Engineer: The target is the DNA repair protein RecO from Lactobacillus delbrueckii subsp. bulgaricus.

Target sequence: MAADLLDVHGLLFKRQQYKEADLLAKLWTKELGIVTVIAKGGMRPKSQLAAAVLPFTEGTFGILTRYKGISQLRTYKKLSQHDELFTDLDKNAYLSYLFDLADHAFSEYQKLGGYYDLLLVAFNRIVAGQDPEIIAQIVQLQLLDAFGVAPQLGACVICGKEKGIFDYSIAAGGVVCSDHFRSVSRLHLSPKATALIRTLALLPISRLGEIQIGEDLKKESRRAIAQIYQATVDLHLPSLRFLNEVRGS

Starting minibinder: MALIIKISEDSEEEYELENFELEKFLDSEEGQELIKKAKELGGGKLVYILPKEDGSPEIKIVLNIE

The two are predicted to dock like this:
Amino acid sequence: MAADLLDVHGLLFKRQQYKEADLLAKLWTKELGIVTVIAKGGMRPKSQLAAAVLPFTEGTFGILTRYKGISQLRTYKKLSQHDELFTDLDKNAYLSYLFDLADHAFSEYQKLGGYYDLLLVAFNRIVAGQDPEIIAQIVQLQLLDAFGVAPQLGACVICGKEKGIFDYSIAAGGVVCSDHFRSVSRLHLSPKATALIRTLALLPISRLGEIQIGEDLKKESRRAIAQIYQATVDLHLPSLRFLNEVRGS
Amino acid sequence: MALIIKISEDSEEEYELENFELEKFLDSEEGQELIKKAKELGGGKLVYILPKEDGSPEIKIVLNIE
Repeated sequence: MAADLLDVHGLLFKRQQYKEADLLAKLWTKELGIVTVIAKGGMRPKSQLAAAVLPFTEGTFGILTRYKGISQLRTYKKLSQHDELFTDLDKNAYLSYLFDLADHAFSEYQKLGGYYDLLLVAFNRIVAGQDPEIIAQIVQLQLLDAFGVAPQLGACVICGKEKGIFDYSIAAGGVVCSDHFRSVSRLHLSPKATALIRTLALLPISRLGEIQIGEDLKKESRRAIAQIYQATVDLHLPSLRFLNEVRGS
Repeated sequence: MALIIKISEDSEEEYELENFELEKFLDSEEGQELIKKAKELGGGKLVYILPKEDGSPEIKIVLNIE
């Protein structure tokens, strides 16, 4: 099994100590998707790799890889770091959750396609000060497809109607029109919350500019997304529990 | 309820997108024509607004088009 030395571009989103002085880290990369790297001696203050292994460091990482298993971090360049994330509990909690969620949606070394940009754009927007709850809801809704549970949001899942009053049915796998409210179990969302979910799930995040959403509506969609995830993905992430503690729910 | 798309907050012209398939719409002939109008008249943006009873936005989403 031959190993290649190559540069990958992306973001370090998770790390942990390994043995006395080493670090394991996960990278979100354009070229190889999710990659686990070992930074030998990375815990040592004198390490040449110390700058590259800070959480949420974006840049170019030189790795030695066999395209499977643990790769070795060898060099780095063009790092971008956001020190404010260590003192901004909300932003850190959201980012940690979103990347933890994404880490469960894909295998290592799986090409990410458009999902690479989904998470990278979400990261940059949260760092830049856009409402992290809204950005997180966009990511959560758009990651459902990667989990194999993409909802049908363009038309009623029962009859194909596009016009009318809609609700969301987890059991039916998407939106249902009022003609079928009695045919399936549904979440009993307000029509505005259902419209919001359809909008957030289907918008191109890279084009997103200003966004304003009423607080009650945002909370309604948050609860709906949590119900969808609990029923269809059923992950028990410590990062989500921490986020809920930080944001009060 | 439909996704109501405007080229500006003050535009009298509205486009209603009932299926919410915004990216597919933007790729369509109709969507490309709306993008052209937005570039010429709306400053390169599309706006979705859902107002409250008092006229302030309940939902406002701006999409940059280029």

All structures and changes in binding here are predicted, not measured.

Tell me if the binder substitutions N19E and K60V compromise binding.

Analyst: Yes, predicted binding is compromised. On binder strand 4, V60 keeps the backbone hydrogen bond to target Q212 but loses the salt bridge to target E210, a plausible cost. Binder loop residue 19 also shifts from target G154 and E162 to P191 and K192.

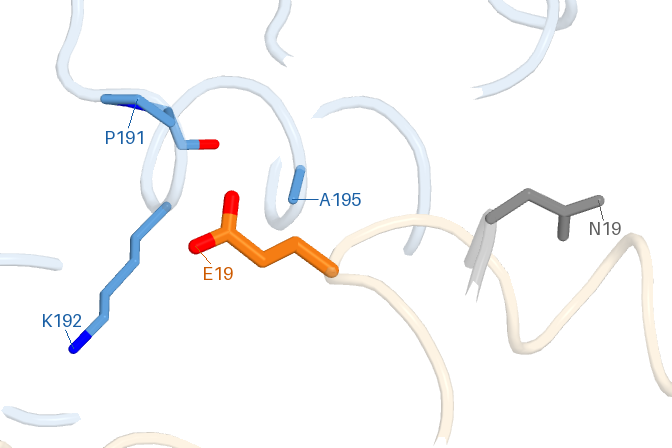
N19E near target P191, K192 and A195 (blue), with the old side chain (gray) overlaid on the new (orange). Here and below, any dashes link polar atoms that lie close in one sampled model; the text counts only contacts that most of the models share.

Engineer: Determine whether binding rises after M1D and E58D.

Analyst: No, it is predicted to fall sharply. The binder's first residue loses its packing against target P191 and K192 and its backbone bond to G164. On strand 4, the shorter D58 forms a salt bridge with target K192 but no longer reaches L217. The charge pair apparently cannot replace the lost packing.

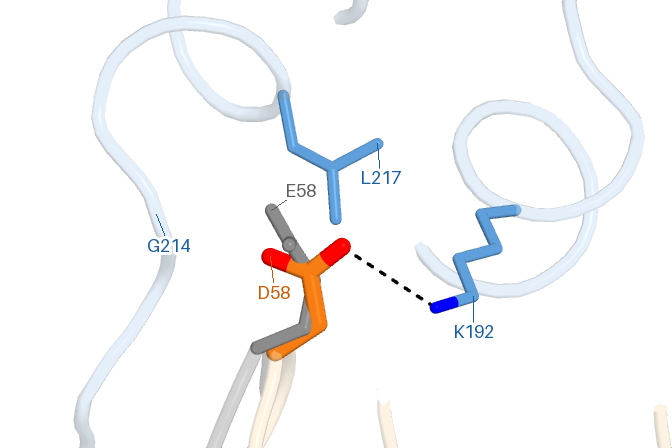
E58D beside target K192, G214 and L217.

Engineer: Predict the consequence of F20Y and N64E for target engagement.

Analyst: Probably much weaker engagement. The binder's loop residue F20 rests against target A195, R198 and T199, whereas tyrosine finds no stable contact, perhaps because its hydroxyl is awkward to bury. E64 keeps the backbone pairing with target R207, so suspicion falls more on Y20.

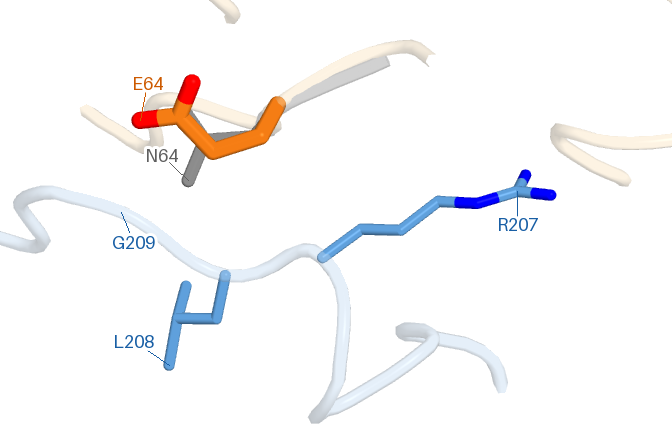
N64E beside target R207, L208 and G209.

Engineer: Identify the impact of F20E and I65V on binding strength.

Analyst: Computed binding strength decreases. Glutamate leaves the helical patch that F20 covered, which suggests a preference there for a nonpolar ring. Binder I65 only grazed target R207, so valine has little contact to lose.

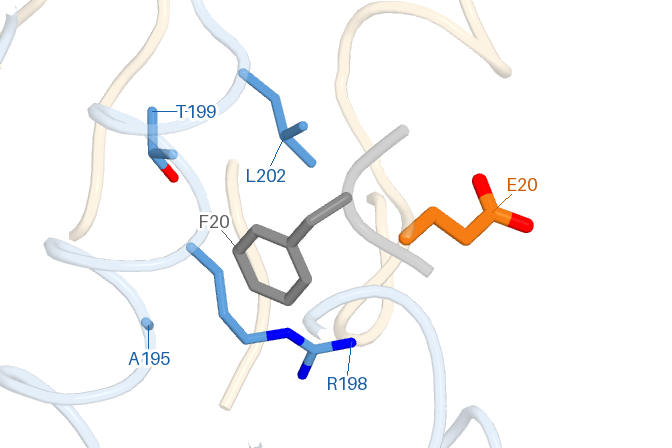
F20E near target A195, R198 and T199.

Engineer: Assess whether E18K, F20L, E58Q and E66A damage binding.

Analyst: They do; modelled binding suffers badly. K18 draws away from target E162 and K163, and L20 retains only target R198. Q58 still contacts target K192, while A66 gives up a marginal contact. The loop's grip seems weakened, though no substitution is isolated.

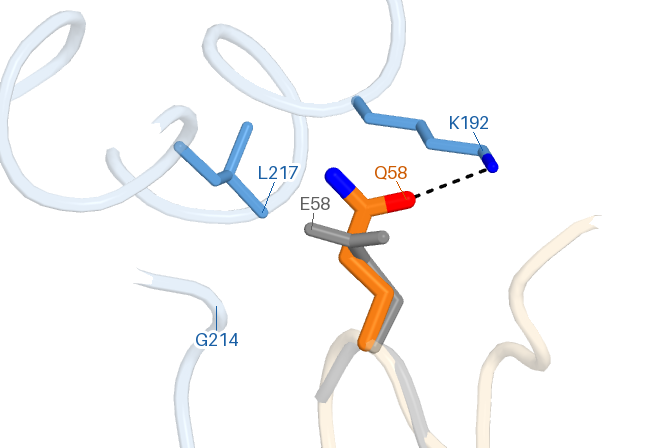
E58Q beside target K192, G214 and L217.

Engineer: Verdict on E21N and K60R?

Analyst: Beneficial in the prediction, and this becomes the running best. In the binder loop, N21 hydrogen-bonds to the backbones of target G154 and E162, and removing a negative charge near E162 may help. R60 preserves lysine's contacts with target E210 and Q212. Binder L17 also settles against target P191 and A195. Neither substitution can take sole credit.

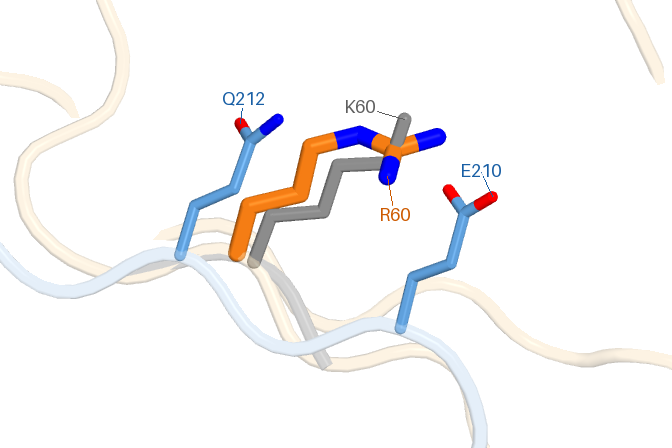
K60R beside target E210 and Q212.

Engineer: From that design, tell me if E23K and E66D compromise binding.

Analyst: Yes, binding is expected to weaken. On binder helix 1, residue 23 still lies against target L202, and residue 66 still skims target R207. The cost may be indirect, since binder N21 loses both hydrogen bonds to the target backbone.

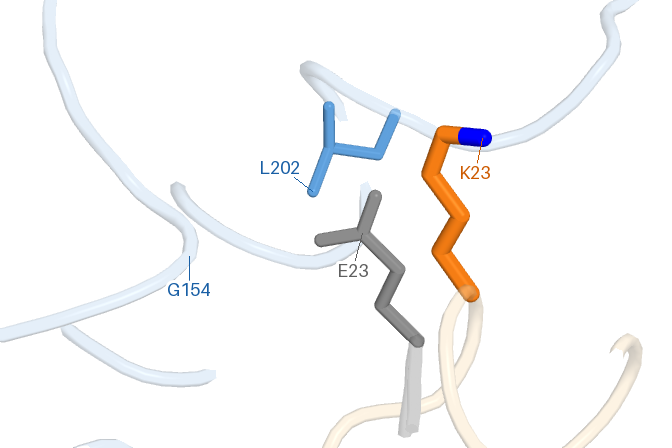
E23K near target G154 and L202.

Engineer: Determine whether binding rises after L22I and E23K.

Analyst: No, predicted binding falls. I22 broadens the helix's contact from target L202 to include T199 and L203, but K23 nearly loses L202. The binder loop also gives up its hydrogen bond to target G154, which may offset the extra packing.

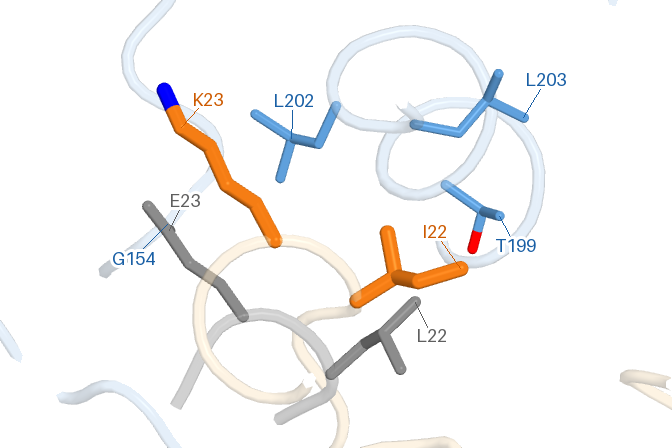
L22I and E23K near target T199, L202 and L203.

Engineer: Predict the consequence of N19G, F20D, R60K and E66D.

Analyst: Probably far weaker engagement. Yet G19 gains backbone hydrogen bonds, D20 forms a salt bridge with target R198, and K60 and D66 keep their predecessors' contacts. Binder L17 does leave target P191 and A195, but the contacts explain so large a drop poorly.

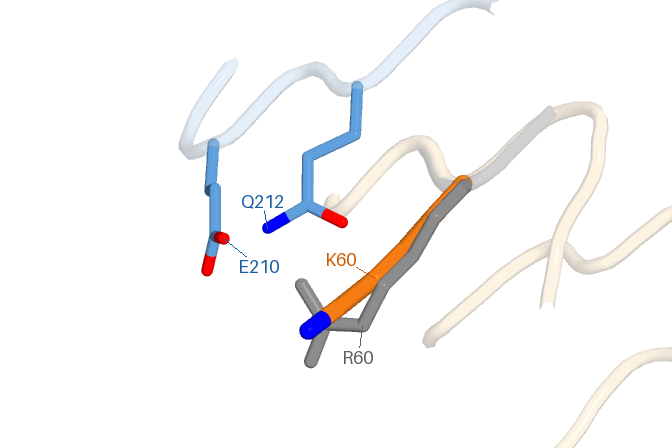
R60K beside target E210 and Q212.

Engineer: Identify the impact of L22I and E66D.

Analyst: Modelled binding strength decreases. I22 trades target L202 for T199, while D66 remains peripheral. Binder N21 loses its hold on target E162, so a disturbed loop may again be responsible.

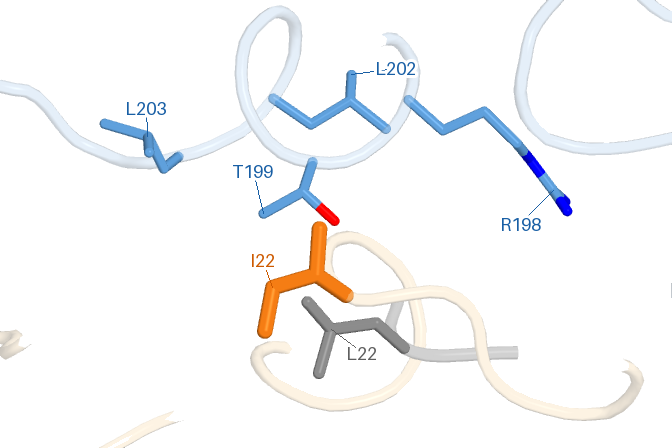
L22I near target T199, L202 and L203.

Engineer: Assess whether L22V, V62R, L63E and N64L damage binding.

Analyst: They do; predicted binding suffers severely, and no reliable bound arrangement emerges. Previously, binder V62 and N64 paired with the target backbone at G209, E210 and R207, while L22 and L63 covered target L202 and L203. Adding charges to this strand may spoil that fit, but there are no trustworthy new contacts to compare.

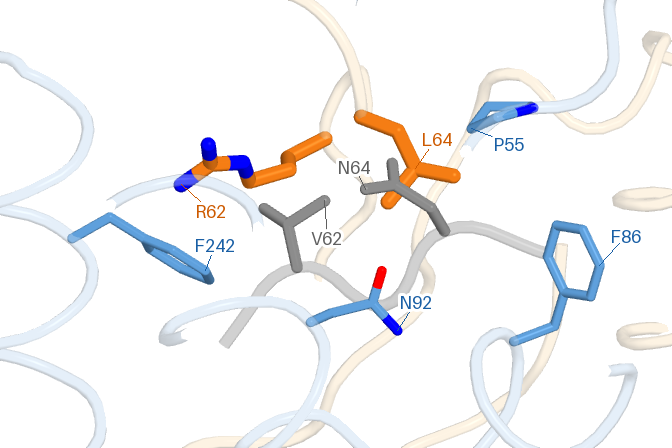
N64L and V62R, with the old binder overlaid on the new pose, near target P55, F86, N92 and F242.

Engineer: Verdict on E23L and L50G?

Analyst: Strongly detrimental in the prediction, again with the binder's placement uncertain. E23 had leaned on target L202, and L50 only brushed target K192 and A195. Glycine might destabilize binder strand 3, although that is conjecture.

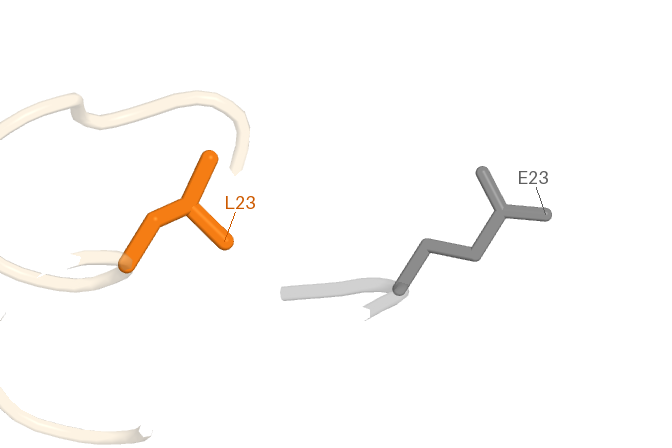
E23L, with the old binder overlaid on the new pose and no target residue close enough to draw.

Engineer: Tell me if E18T, F20E, E23K and R60K compromise binding.

Analyst: Yes, computed binding is heavily compromised. T18 loses the backbone pairing with target G164, K23 loosens from target L202, and binder L17 leaves target P191 and A195. K60 retains its salt bridge and E20 gains one with target R198, apparently too little compensation.

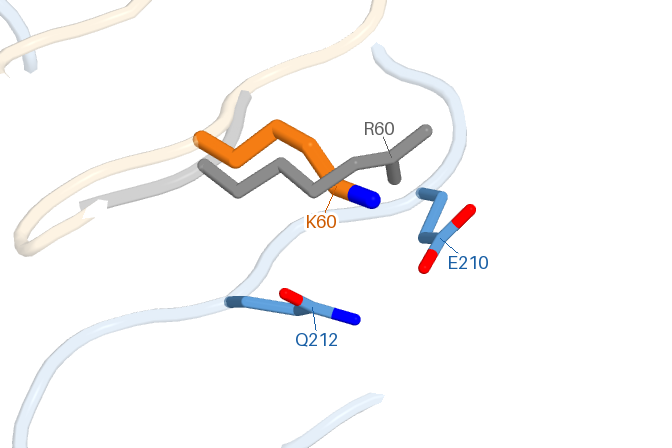
R60K next to target E210 and Q212.

Engineer: Determine whether binding rises after N19G and L22I.

Analyst: Yes, predicted binding rises slightly, making this the running best. The G19 backbone hydrogen-bonds to target R198, I22 moves from target L202 to L203, and binder F20 returns to target A195 and R198. Glycine's flexibility may let the loop accommodate isoleucine. Both substitutions appeared in losing rounds, so context seems to matter.

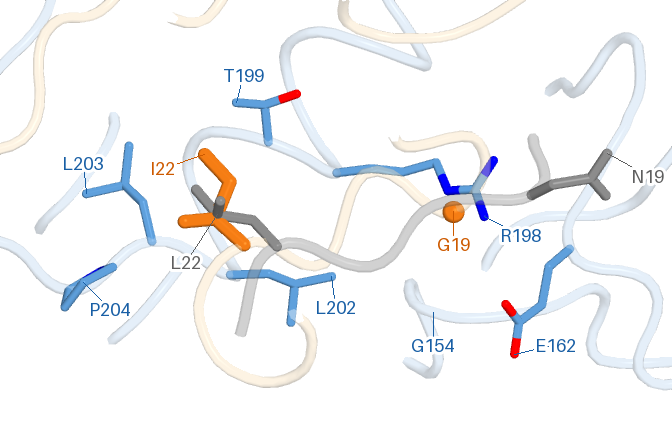
L22I and N19G, with the old binder overlaid on the new pose, near target E162, R198, L202 and L203.

Engineer: Predict the consequence of adding G19N, E23K, G43Q and E66D.

Analyst: Probably stronger engagement, and all four carry into the running best. The restored N19 keeps the backbone bond to target R198 and adds a hydrogen bond to E162. K23 retains backbone pairing with target L202 and now also meets P204. Q43 makes no lasting contact, and D66 hardly any. E23K and E66D lost as a pair earlier, so their effect seems to depend on having I22, Q43 or both.

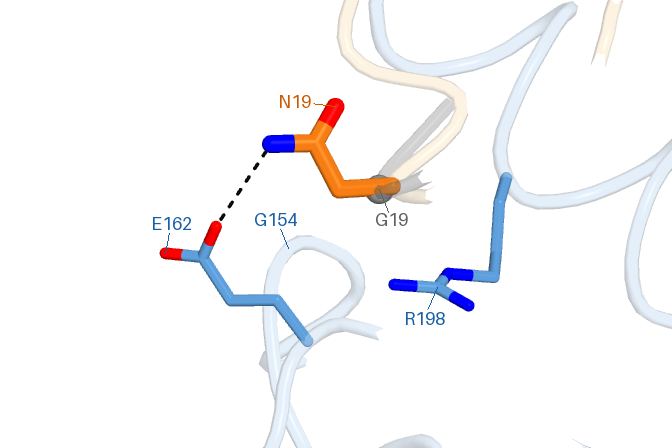
G19N near target G154, E162 and R198.

Engineer: Identify the impact of E18Q and I61F.

Analyst: Predicted binding strength is essentially unaffected, so the running best stands. Q18 stays against target K163. F61 extends the strand's packing from target I211 to T199 and L208, but binder N19 loses its hydrogen bonds to target E162 and R198. Gains and losses may cancel.

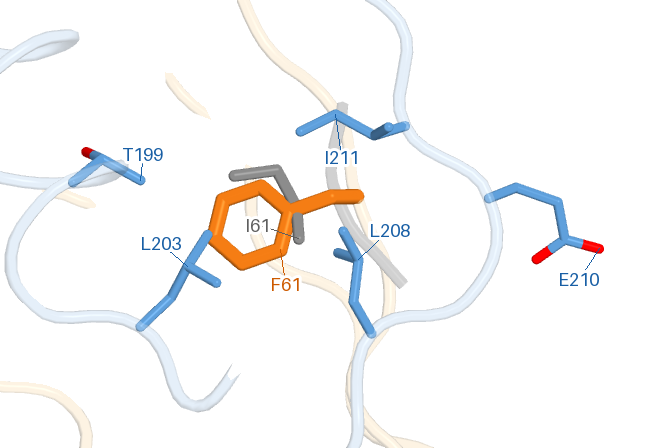
I61F near target T199, L208 and I211.

Engineer: Assess whether E58L and L63Y damage binding.

Analyst: They do; binding is expected to suffer greatly. L58 still lies against target K192 and L217 but cannot keep the salt bridge. Y63 exchanges target L208 for L203, perhaps because the ring is too bulky for leucine's niche. Either change could be costly.

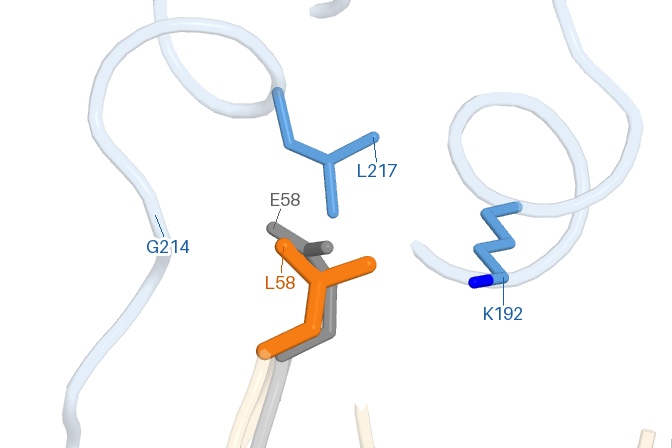
E58L beside target K192, G214 and L217.

Engineer: Verdict on N19E, N21D, R60K and L63F?

Analyst: Highly detrimental, as modelled. E19 loses its bonds to target E162 and R198, plausibly repelled by E162. F63, like tyrosine, loses target L208. D21 stays on target L202, and K60 keeps the salt bridge but drops the side-chain hydrogen bond to target Q212.

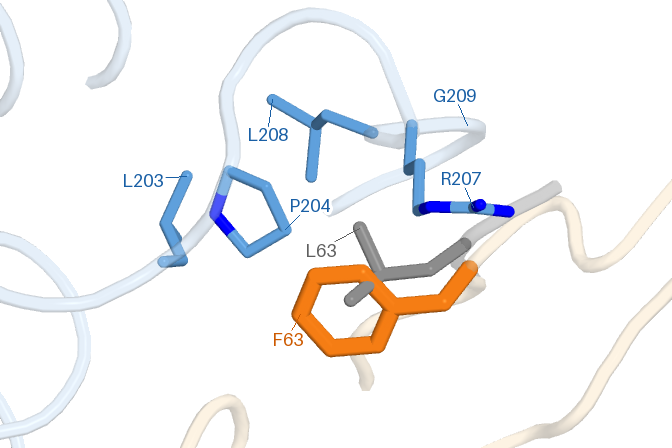
L63F near target L203, R207 and L208.

Engineer: Which design ranks highest overall?

Analyst: The one from round 15, predicted to bind far better than the start, with a confidently modelled interface. It carries E21N, L22I, E23K, G43Q, K60R and E66D.

Final sequence: MALIIKISEDSEEEYELENFNIKKFLDSEEGQELIKKAKELGQGKLVYILPKEDGSPEIRIVLNID

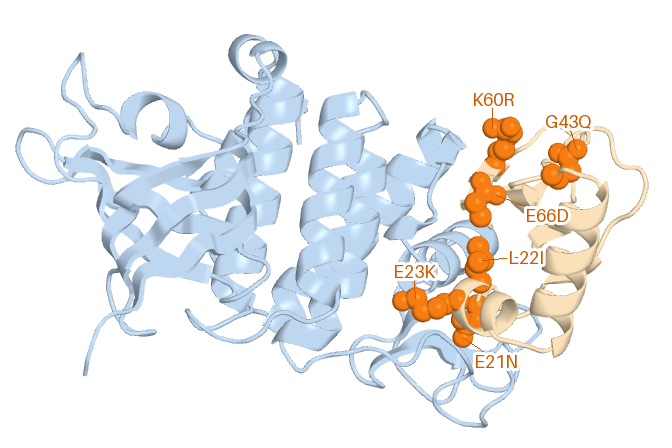
The final complex, with the target pale blue, the binder pale orange and side chains that differ from the start as orange spheres.

Engineer: What does this target want from a binder?

Analyst: The predictions favor a strand, binder residues 58 to 64, that pairs with the target backbone between R207 and G214. Its charges complement the target's, with E58 facing target K192 and R60 facing target E210. Nonpolar I59, I61 and L63 cover target L196, I211 and L208, and position 61 appears to tolerate phenylalanine.

Alongside the strand, they favor M1 against target P191 and K192, F20 on target A195 and R198, and neutral asparagines at binder positions 19 and 21. Helix residues I22 and K23 meet target L203 and P204, though they succeed only in some combinations.

They disfavor acids at binder positions 19 and 20, other replacements for F20, rings or a negative charge at 63, glycine at 50, and losing E58 or the positive charge at 60. Because the substitutions came in groups, each of these preferences remains an inference.